Antibody Fv variants against ClpS

The target was the ATP-dependent Clp protease adaptor protein ClpS from Actinomycetes.

Target sequence: MTIVWDDPVNLMRYVTFVFQKIFGYSETKANELMLQVHNEGKAVVSAGDRDKMETDVRKLHAAGLWATMQRDT

Starting Fv, numbered sequentially along each chain: VH: QVQLQQSGPGLVKPSQTLSLTCGISGDSVTNGLLWWNWLRQSPSRGLEWLGRTNYDGSWKNDYAVSMKSRITINPDTSRNQFSLQLNSVTPEDTAVYYCARERDYIDDDDGDDFWVWGRGTLVTVSS VL: QSVLTQPPSASGTPGQRVTISCSGSSSISSRFLLNWYQQVPGKPPKLLIYYADFRLSGVSDRFSGSKSGTSASLAISGLQSEDEADYYCEALLNSSFEQVFGGGTKLTVL

The two are predicted to dock like this:
Amino acid sequence: MTIVWDDPVNLMRYVTFVFQKIFGYSETKANELMLQVHNEGKAVVSAGDRDKMETDVRKLHAAGLWATMQRDT
Amino acid sequence: QVQLQQSGPGLVKPSQTLSLTCGISGDSVTNGLLWWNWLRQSPSRGLEWLGRTNYDGSWKNDYAVSMKSRITINPDTSRNQFSLQLNSVTPEDTAVYYCARERDYIDDDDGDDFWVWGRGTLVTVSS
Amino acid sequence: QSVLTQPPSASGTPGQRVTISCSGSSSISSRFLLNWYQQVPGKPPKLLIYYADFRLSGVSDRFSGSKSGTSASLAISGLQSEDEADYYCEALLNSSFEQVFGGGTKLTVL
């Protein structure tokens, strides 16, 4: 799983925009994920194999977002 | 195949309003995964992004800060087009104006599909 | 007062490696997406590198990008005559949502 963590420096609208750009989500879905980051401190923003998650984390870091990948049970 | 067709006058007098229209075929102006941009290019300033409009339940416009007081971008869903109005023009607004479709997402395999550009319209601001 | 500054020109001979810089002003955050475009005269810009160092499919691996903080560069190895073009960096600014282009670099192949 690719996880984005809350970061008070980034504007909420910028985070929504980044989710659209990196993942191709609709504005509605990207905004829902942004609100989870804002309200819950983190959100799972993508899933896939290791190569996909590494690429997604690299793209999120390039945008200036705090992102990690995790394997859950 | 996506195509953008630009139309509008090539000569505008100072202090008047520059108006251009971009017709869209092969996509819909209301497609929420697409962003509809106006840009311009001149020898003195190079490429400049002017603004964009996009729709996802409502219309959202973003404009370059330097243009914000003079610019309007209007979508027209019935004609599947979007327009640029730039008020109070001066000779410094002389440029080639482009409309362009931007996807909200870059796919590694969709090189030419991320941006689709109109042919450009030279607009000269002169008395 | 450019937000992104590029050298106005660069040159090299066939087979050389050239690097084109793109420097953000001190007034911007380092948190932005950065792209590189090639523009051949009479045509609209073509995307080459996106998000600092991702090369678009179909673009020669002679092109590469890097970014550190507000500074970025485009490198072209094995320079060829068809690389002669204008090159622009572009950023989406976090604070204003503007898309901002650098002033462009005219690359001449000698």

All structures and binding outcomes here are predictions drawn from a modeled interface, and none was measured.

Variant 1. The first changes were heavy-chain L34I/D104N. L34, in CDR-H1, had no steady contact with the target, while D104, in CDR-H3, rested against target Q20 and made a backbone-to-backbone hydrogen bond with target K21. The variant scored level with the starting design, which remained the running best. I34 stayed away from the target, and N104 only grazed Q20 and K21. The charge of the aspartate apparently contributed little.

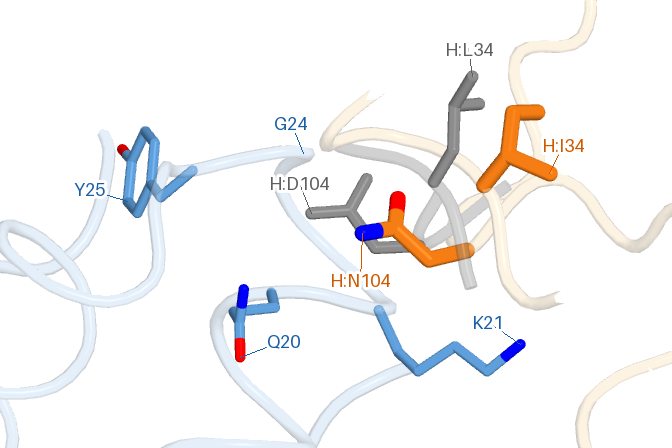
Heavy-chain L34I/D104N near target Q20, K21, G24 and Y25, with old side chains in gray, new ones in orange and target residues in blue. Dashes in these pictures mark polar contacts in a single prediction; the description keeps to bonds found in a majority of the models.

Variant 2. Heavy-chain D104K reversed the charge beside target Q20 and K21. It came with light-chain Y50F, which removed the hydroxyl from a framework tyrosine that only brushed target K59. By the model, binding was about as likely as before, and neither change was kept. K104 made only faint contact, F50 made no steady contact, and heavy-chain R103 lost its backbone hydrogen bond to K21. With acidic, neutral and basic residues giving similar results, position 104 seemed indifferent to charge.

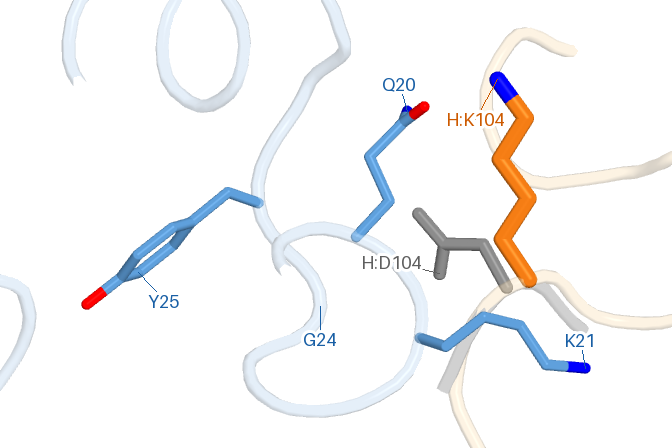
Heavy-chain D104K beside target Q20, K21, G24 and Y25.

Variant 3. Heavy-chain R103K was paired with light-chain F32M. R103, in CDR-H3, had a backbone hydrogen bond to target K21, and F32, in CDR-L1, lay loosely near target Y14, A62 and A63. The pair was computed to be neutral and was not carried forward. K103 only skimmed K21, M32 sat as loosely as the phenylalanine had, and light-chain K67 gained a hydrogen bond to the backbone of A62. Both changes preserved the general character of the side chain, which may explain the flat result.

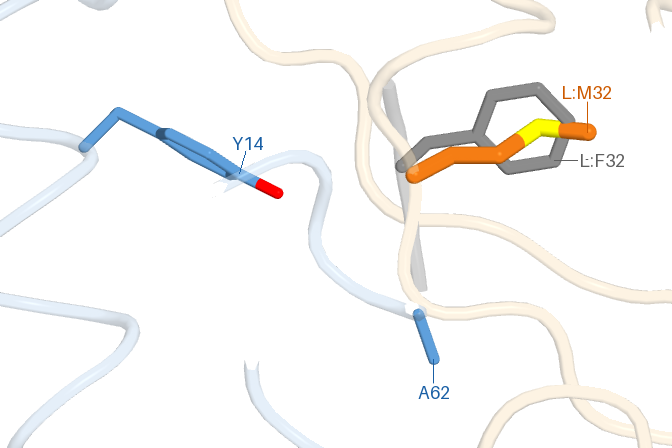
Light-chain F32M with target Y14 and A62.

Variant 4. Next came heavy-chain W35D/K60R. W35, in CDR-H1, lay against target F17 and K21, while K60, in CDR-H2, formed a salt bridge with target E27 close to the like-charged target R13. The variant scored neither above nor below the running best and was set aside. D35 hardly reached F17, while R60 kept the salt bridge and added packing against R13. Either the large ring at 35 was dispensable or the arginine made up for its loss.

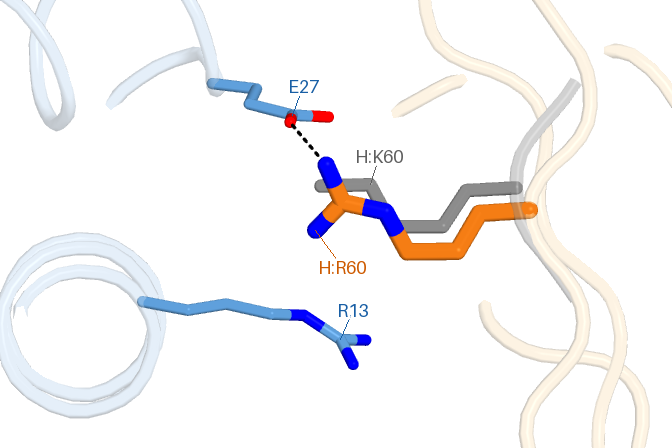
Heavy-chain K60R with target R13 and E27.

Variant 5. Heavy-chain W35Y/F114W shrank the ring that covered target F17 and K21 and enlarged a CDR-H3 ring that had only marginal contact with K21. The result was an equally good predicted binder, so the running best stood. Y35 still met F17 and hydrogen-bonded to target Q20, W114 settled against K21, and light-chain F54 lost contact with target T55. The two rings seem to have shared out much the same surface in a different way.

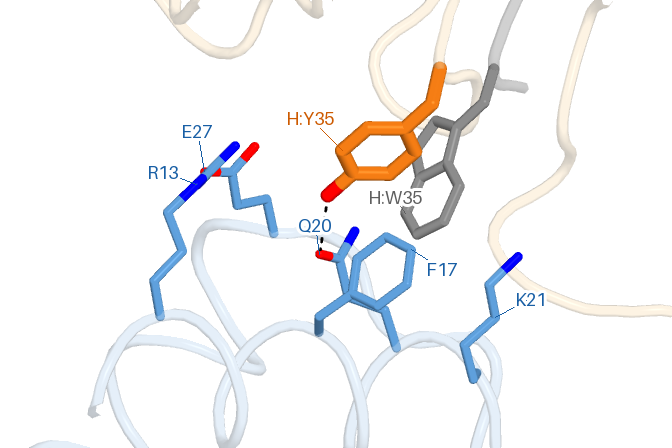
Heavy-chain W35Y among target R13, F17, Q20, K21 and E27.

Variant 6. The changes were light-chain L33R/Y51V. L33, in CDR-L1, touched target A63, and Y51, in CDR-L2, lay along target K59 and hydrogen-bonded to the backbone of target K21. By the model, this variant was far less likely to bind, and it was dropped. No reliable pose emerged, so its contacts could not be read. An arginine near the small, nonpolar A63 and the target's lysines would plausibly be hard to accommodate, and valine has neither the reach nor the hydroxyl of tyrosine. Either change could have been responsible.

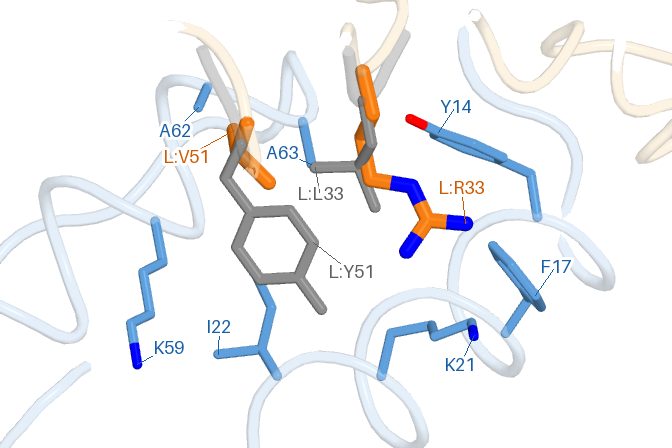
Light-chain L33R/Y51V laid onto the earlier design's pose, with target Y14, F17, K21, I22, K59, A62 and A63.

Variant 7. Light-chain F32Y/F97Q altered the loose contact with target Y14, A62 and A63, along with a CDR-L3 ring that sat against target L11, R13 and Y14. Predicted binding was essentially unchanged, and the pair was not kept. Y32 made a backbone hydrogen bond to Y14, and Q97 rested on target F17 instead. Heavy-chain W35 lost its packing on F17 and K21, and heavy-chain D56 its packing on target E27. The contacts do not explain why these losses cost so little.

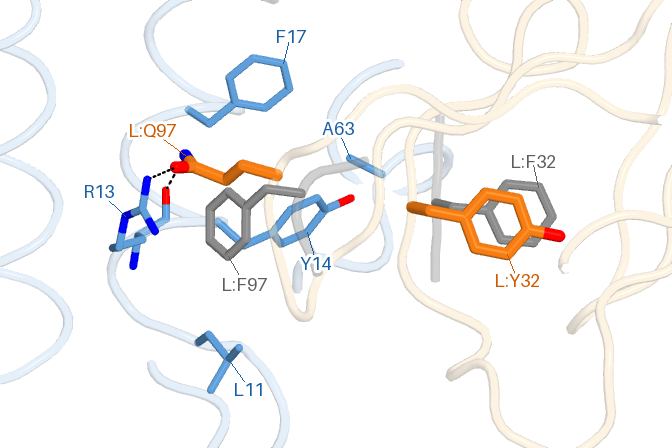
Light-chain F32Y/F97Q near target L11, R13, Y14, F17 and A63.

Variant 8. Heavy-chain W115M, at a CDR-H3 position with no steady target contact, was combined with light-chain L92F, at a CDR-L3 position touching target F17. This scored about the same as the running best, which stayed in place. M115 remained off the interface, and F92 met F17 as the leucine had. There appeared to be room for a larger hydrophobic residue at 92, though it brought no evident benefit here.

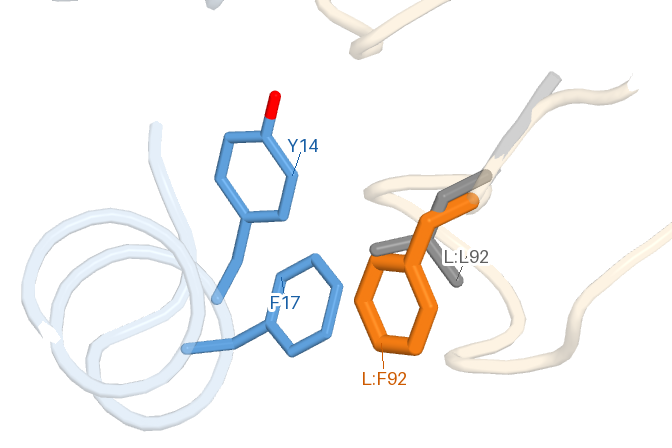
Light-chain L92F beside target Y14 and F17.

Variant 9. Light-chain L92R/N94K placed two positive charges in CDR-L3. L92 had leaned on target F17, while N94 hydrogen-bonded to target N10 and lay against target Y14. The combination was computed to be strongly unfavorable and was discarded. The model found no dependable arrangement for the complex. Burying charge against the helical residues Y14 and F17, with target R13 and K21 nearby, was a likely cause, although the two changes were not tested separately.

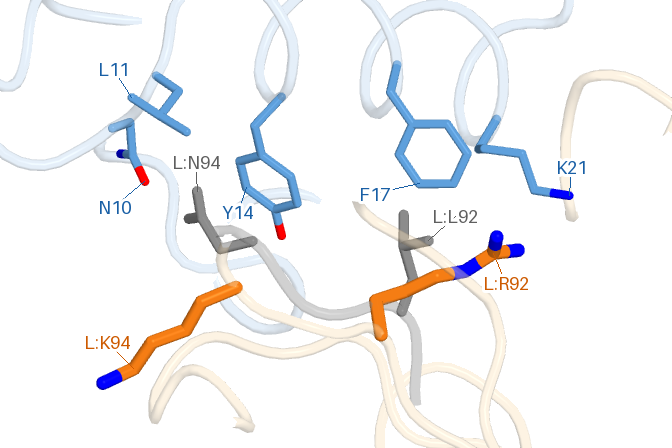
Light-chain L92R/N94K with target N10, L11, Y14, F17 and K21.

Variant 10. In light-chain S29N/N94I, the first change affected a CDR-L1 serine with no steady target contact, and the second replaced the asparagine that met target N10 and Y14. The variant was neither a better nor a poorer predicted binder and was not retained. N29 stayed clear of the target, while I94 kept the packing on Y14 without the hydrogen bond to N10. Light-chain R31 also lost its salt bridge to target D7. Neither polar interaction seemed essential.

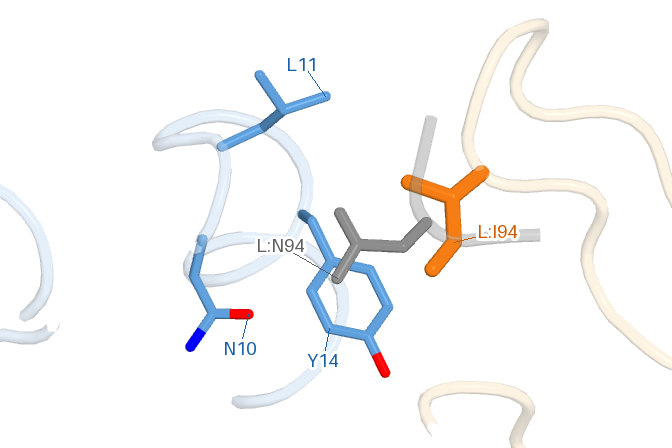
Light-chain N94I next to target N10, L11 and Y14.

Variant 11. Light-chain F32Y was tried again, now as F32Y/A52E. F32 had only brushed target Y14, A62 and A63, and A52, in CDR-L2, had no steady contact. The variant scored above the starting design and became the running best. Y32 packed against Y14, A63 and target G64, E52 reached A62, and light-chain L33 gained a backbone-to-backbone hydrogen bond with A62. Light-chain R31 let go of target D7, V9 and G64. A closer fit around the helix end at A62 and A63 probably outweighed that loss. F32Y had brought no net gain alongside F97Q, so the benefit could not be assigned to the tyrosine alone.

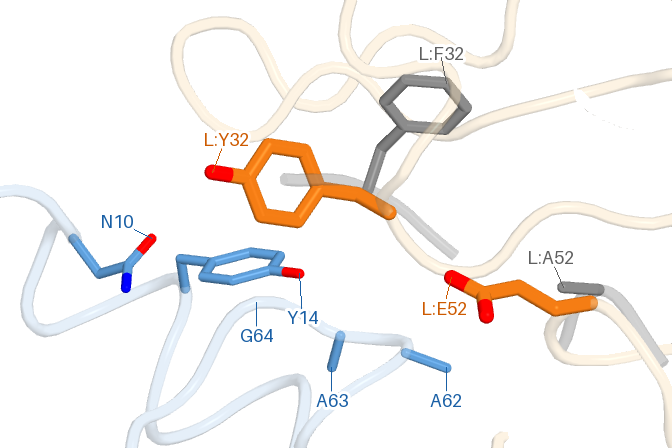
Light-chain F32Y/A52E with target N10, Y14, A62, A63 and G64.

Variant 12. Light-chain L92F/N94E was built on the new running best. There, L92 touched target Y14 and F17, while N94 still hydrogen-bonded to target N10 and rested on Y14. By the model, this variant was more likely to bind, and both changes were carried forward. F92 kept the leucine's partners, and light-chain F97 lost contact with Y14. E94 lay along N10, L11 and Y14 of the target and hydrogen-bonded to the backbone of L11. A carboxylate is well suited to accept a bond from an exposed loop amide. Since L92F had been neutral in variant 8, the glutamate was the likelier contributor, but the background and partner change differed.

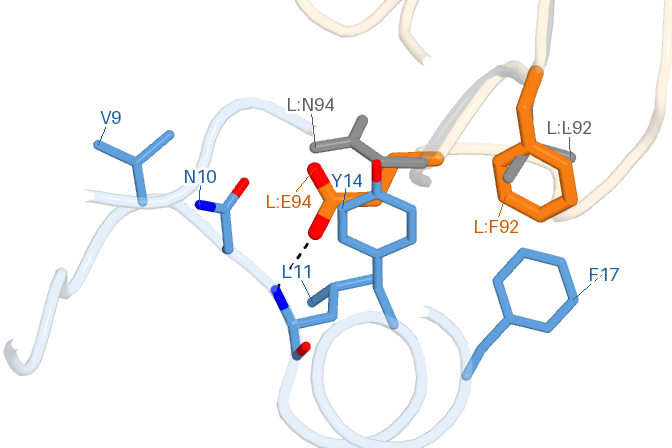
Light-chain L92F/N94E against target V9, N10, L11, Y14 and F17.

Variant 13. Heavy-chain D104L/F114M changed two CDR-H3 residues. In the running best, D104 engaged the target through its backbone hydrogen bond with K21, and F114 had no steady contact. The result was a better predicted binder and took over as the running best. L104 packed against target F17 and Q20 while keeping a backbone hydrogen bond to K21, and M114 only grazed K21. Light-chain L33 gained contact with F17 and K21, and light-chain Y51 with K21, although heavy-chain R103 lost its bond to that lysine. Leucine may have supplied nonpolar cover for F17 that aspartate, asparagine and lysine had not. The methionine could also have helped the loops settle.

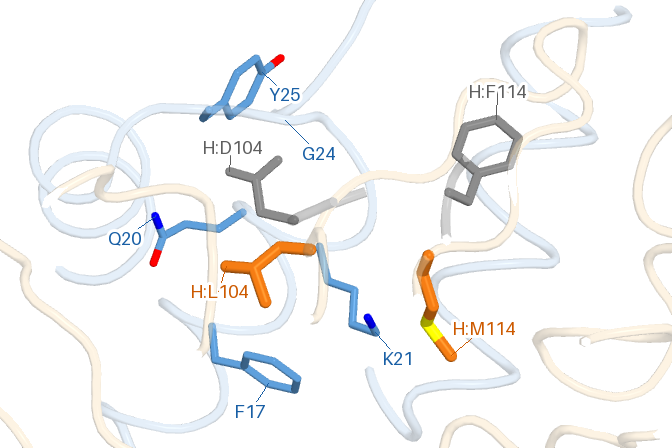
Heavy-chain D104L/F114M with target F17, Q20, K21, G24 and Y25.

Variant 14. Heavy-chain L33N was joined by light-chain F97Q. The CDR-H1 leucine had slight contact with target Q20, G24 and Y25, and F97 now lay across target R13, Y14 and F17. The variant scored far below the running best and was dropped. N33 only brushed G24, and Q97 retained R13 alone. Heavy-chain L104 lost its hydrogen bond to target K21, and light-chain L33 lost its hold on K21 and target A62. F97Q had been tolerated in variant 7, so the ring may have become more important in the remodeled interface, or heavy-chain L33 may have been supporting the neighboring loops.

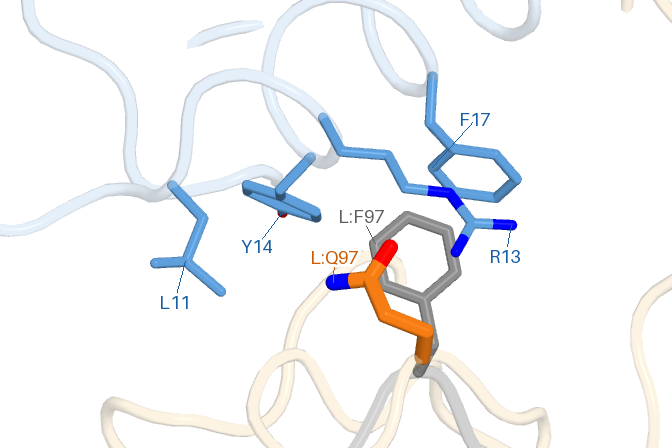
Light-chain F97Q beside target L11, R13, Y14 and F17.

Variant 15. Heavy-chain D108Y was combined with light-chain F54Y. D108, in CDR-H3, formed a salt bridge with target K59, and F54, in CDR-L2, lay along target T55, R58 and K59. This was a much poorer predicted binder, and neither change was kept. Its pose was too uncertain to yield contacts. Replacing the acid with a bulky ring removed a charge partner for K59 and may have crowded that helix. The added hydroxyl at 54 could not be ruled out as a cause.

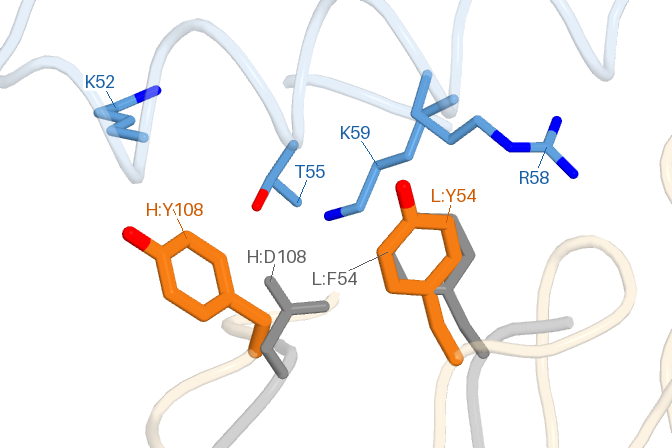
Heavy-chain D108Y and light-chain F54Y near target K52, T55, R58 and K59.

Variant 16. Heavy-chain E102M came with light-chain Y32L. E102, in CDR-H3, made a salt bridge with target K21, and Y32 covered target Y14, A63 and G64. The pair was computed to be unfavorable, leaving the running best in place. M102 scarcely reached K21, and L32 only skimmed target A62. Light-chain L33 lost its backbone bond to A62, and light-chain E94 lost contact with target N10. The missing charge pair and the looser CDR-L1 fit could each have contributed.

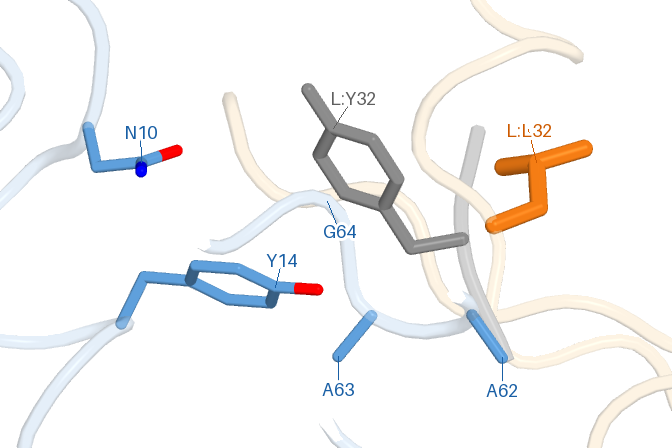
Light-chain Y32L with target N10, Y14, A62, A63 and G64.

The best design overall was variant 13, carrying heavy-chain D104L/F114M and light-chain F32Y/A52E/L92F/N94E. It was a far better predicted binder than the starting design, and its interface was modeled with confidence.

Final sequence: VH: QVQLQQSGPGLVKPSQTLSLTCGISGDSVTNGLLWWNWLRQSPSRGLEWLGRTNYDGSWKNDYAVSMKSRITINPDTSRNQFSLQLNSVTPEDTAVYYCARERLYIDDDDGDDMWVWGRGTLVTVSS VL: QSVLTQPPSASGTPGQRVTISCSGSSSISSRYLLNWYQQVPGKPPKLLIYYEDFRLSGVSDRFSGSKSGTSASLAISGLQSEDEADYYCEAFLESSFEQVFGGGTKLTVL

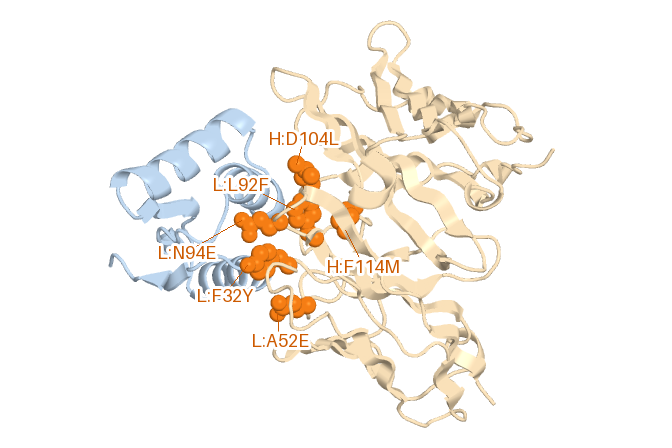
The whole final complex, with the target in pale blue, the binder in pale orange and side chains that differ from the start as orange spheres.

The predictions favored hydrophobic and aromatic cover for target Y14 and F17, supplied by light-chain Y32, L33, F92 and F97 and heavy-chain L104. They also favored a close fit at target A62 to G64, including the backbone bond from light-chain L33, and a glutamate at light-chain 94 beside the target's N10 and L11 loop. Acids met the surrounding basic residues of the target: heavy-chain E102 paired with K21, heavy-chain D108 with K59, heavy-chain D62 with R13, and light-chain D53 with R58. Light-chain Y51 and F54 laid their rings along the helix bearing K59, and heavy-chain Y105 covered target I22 to G24, although Y105, D62 and D53 were never varied. Heavy-chain 35 appeared tolerant in the starting background.

The predictions disfavored variants that put positive charge at light-chain 33, 92 or 94, removed the acid at heavy-chain 102 or 108, or gave up the rings at light-chain 51 or, in the improved design, 32 and 97. Each of these changes came with another, so the evidence applied to the pairs more firmly than to any single position.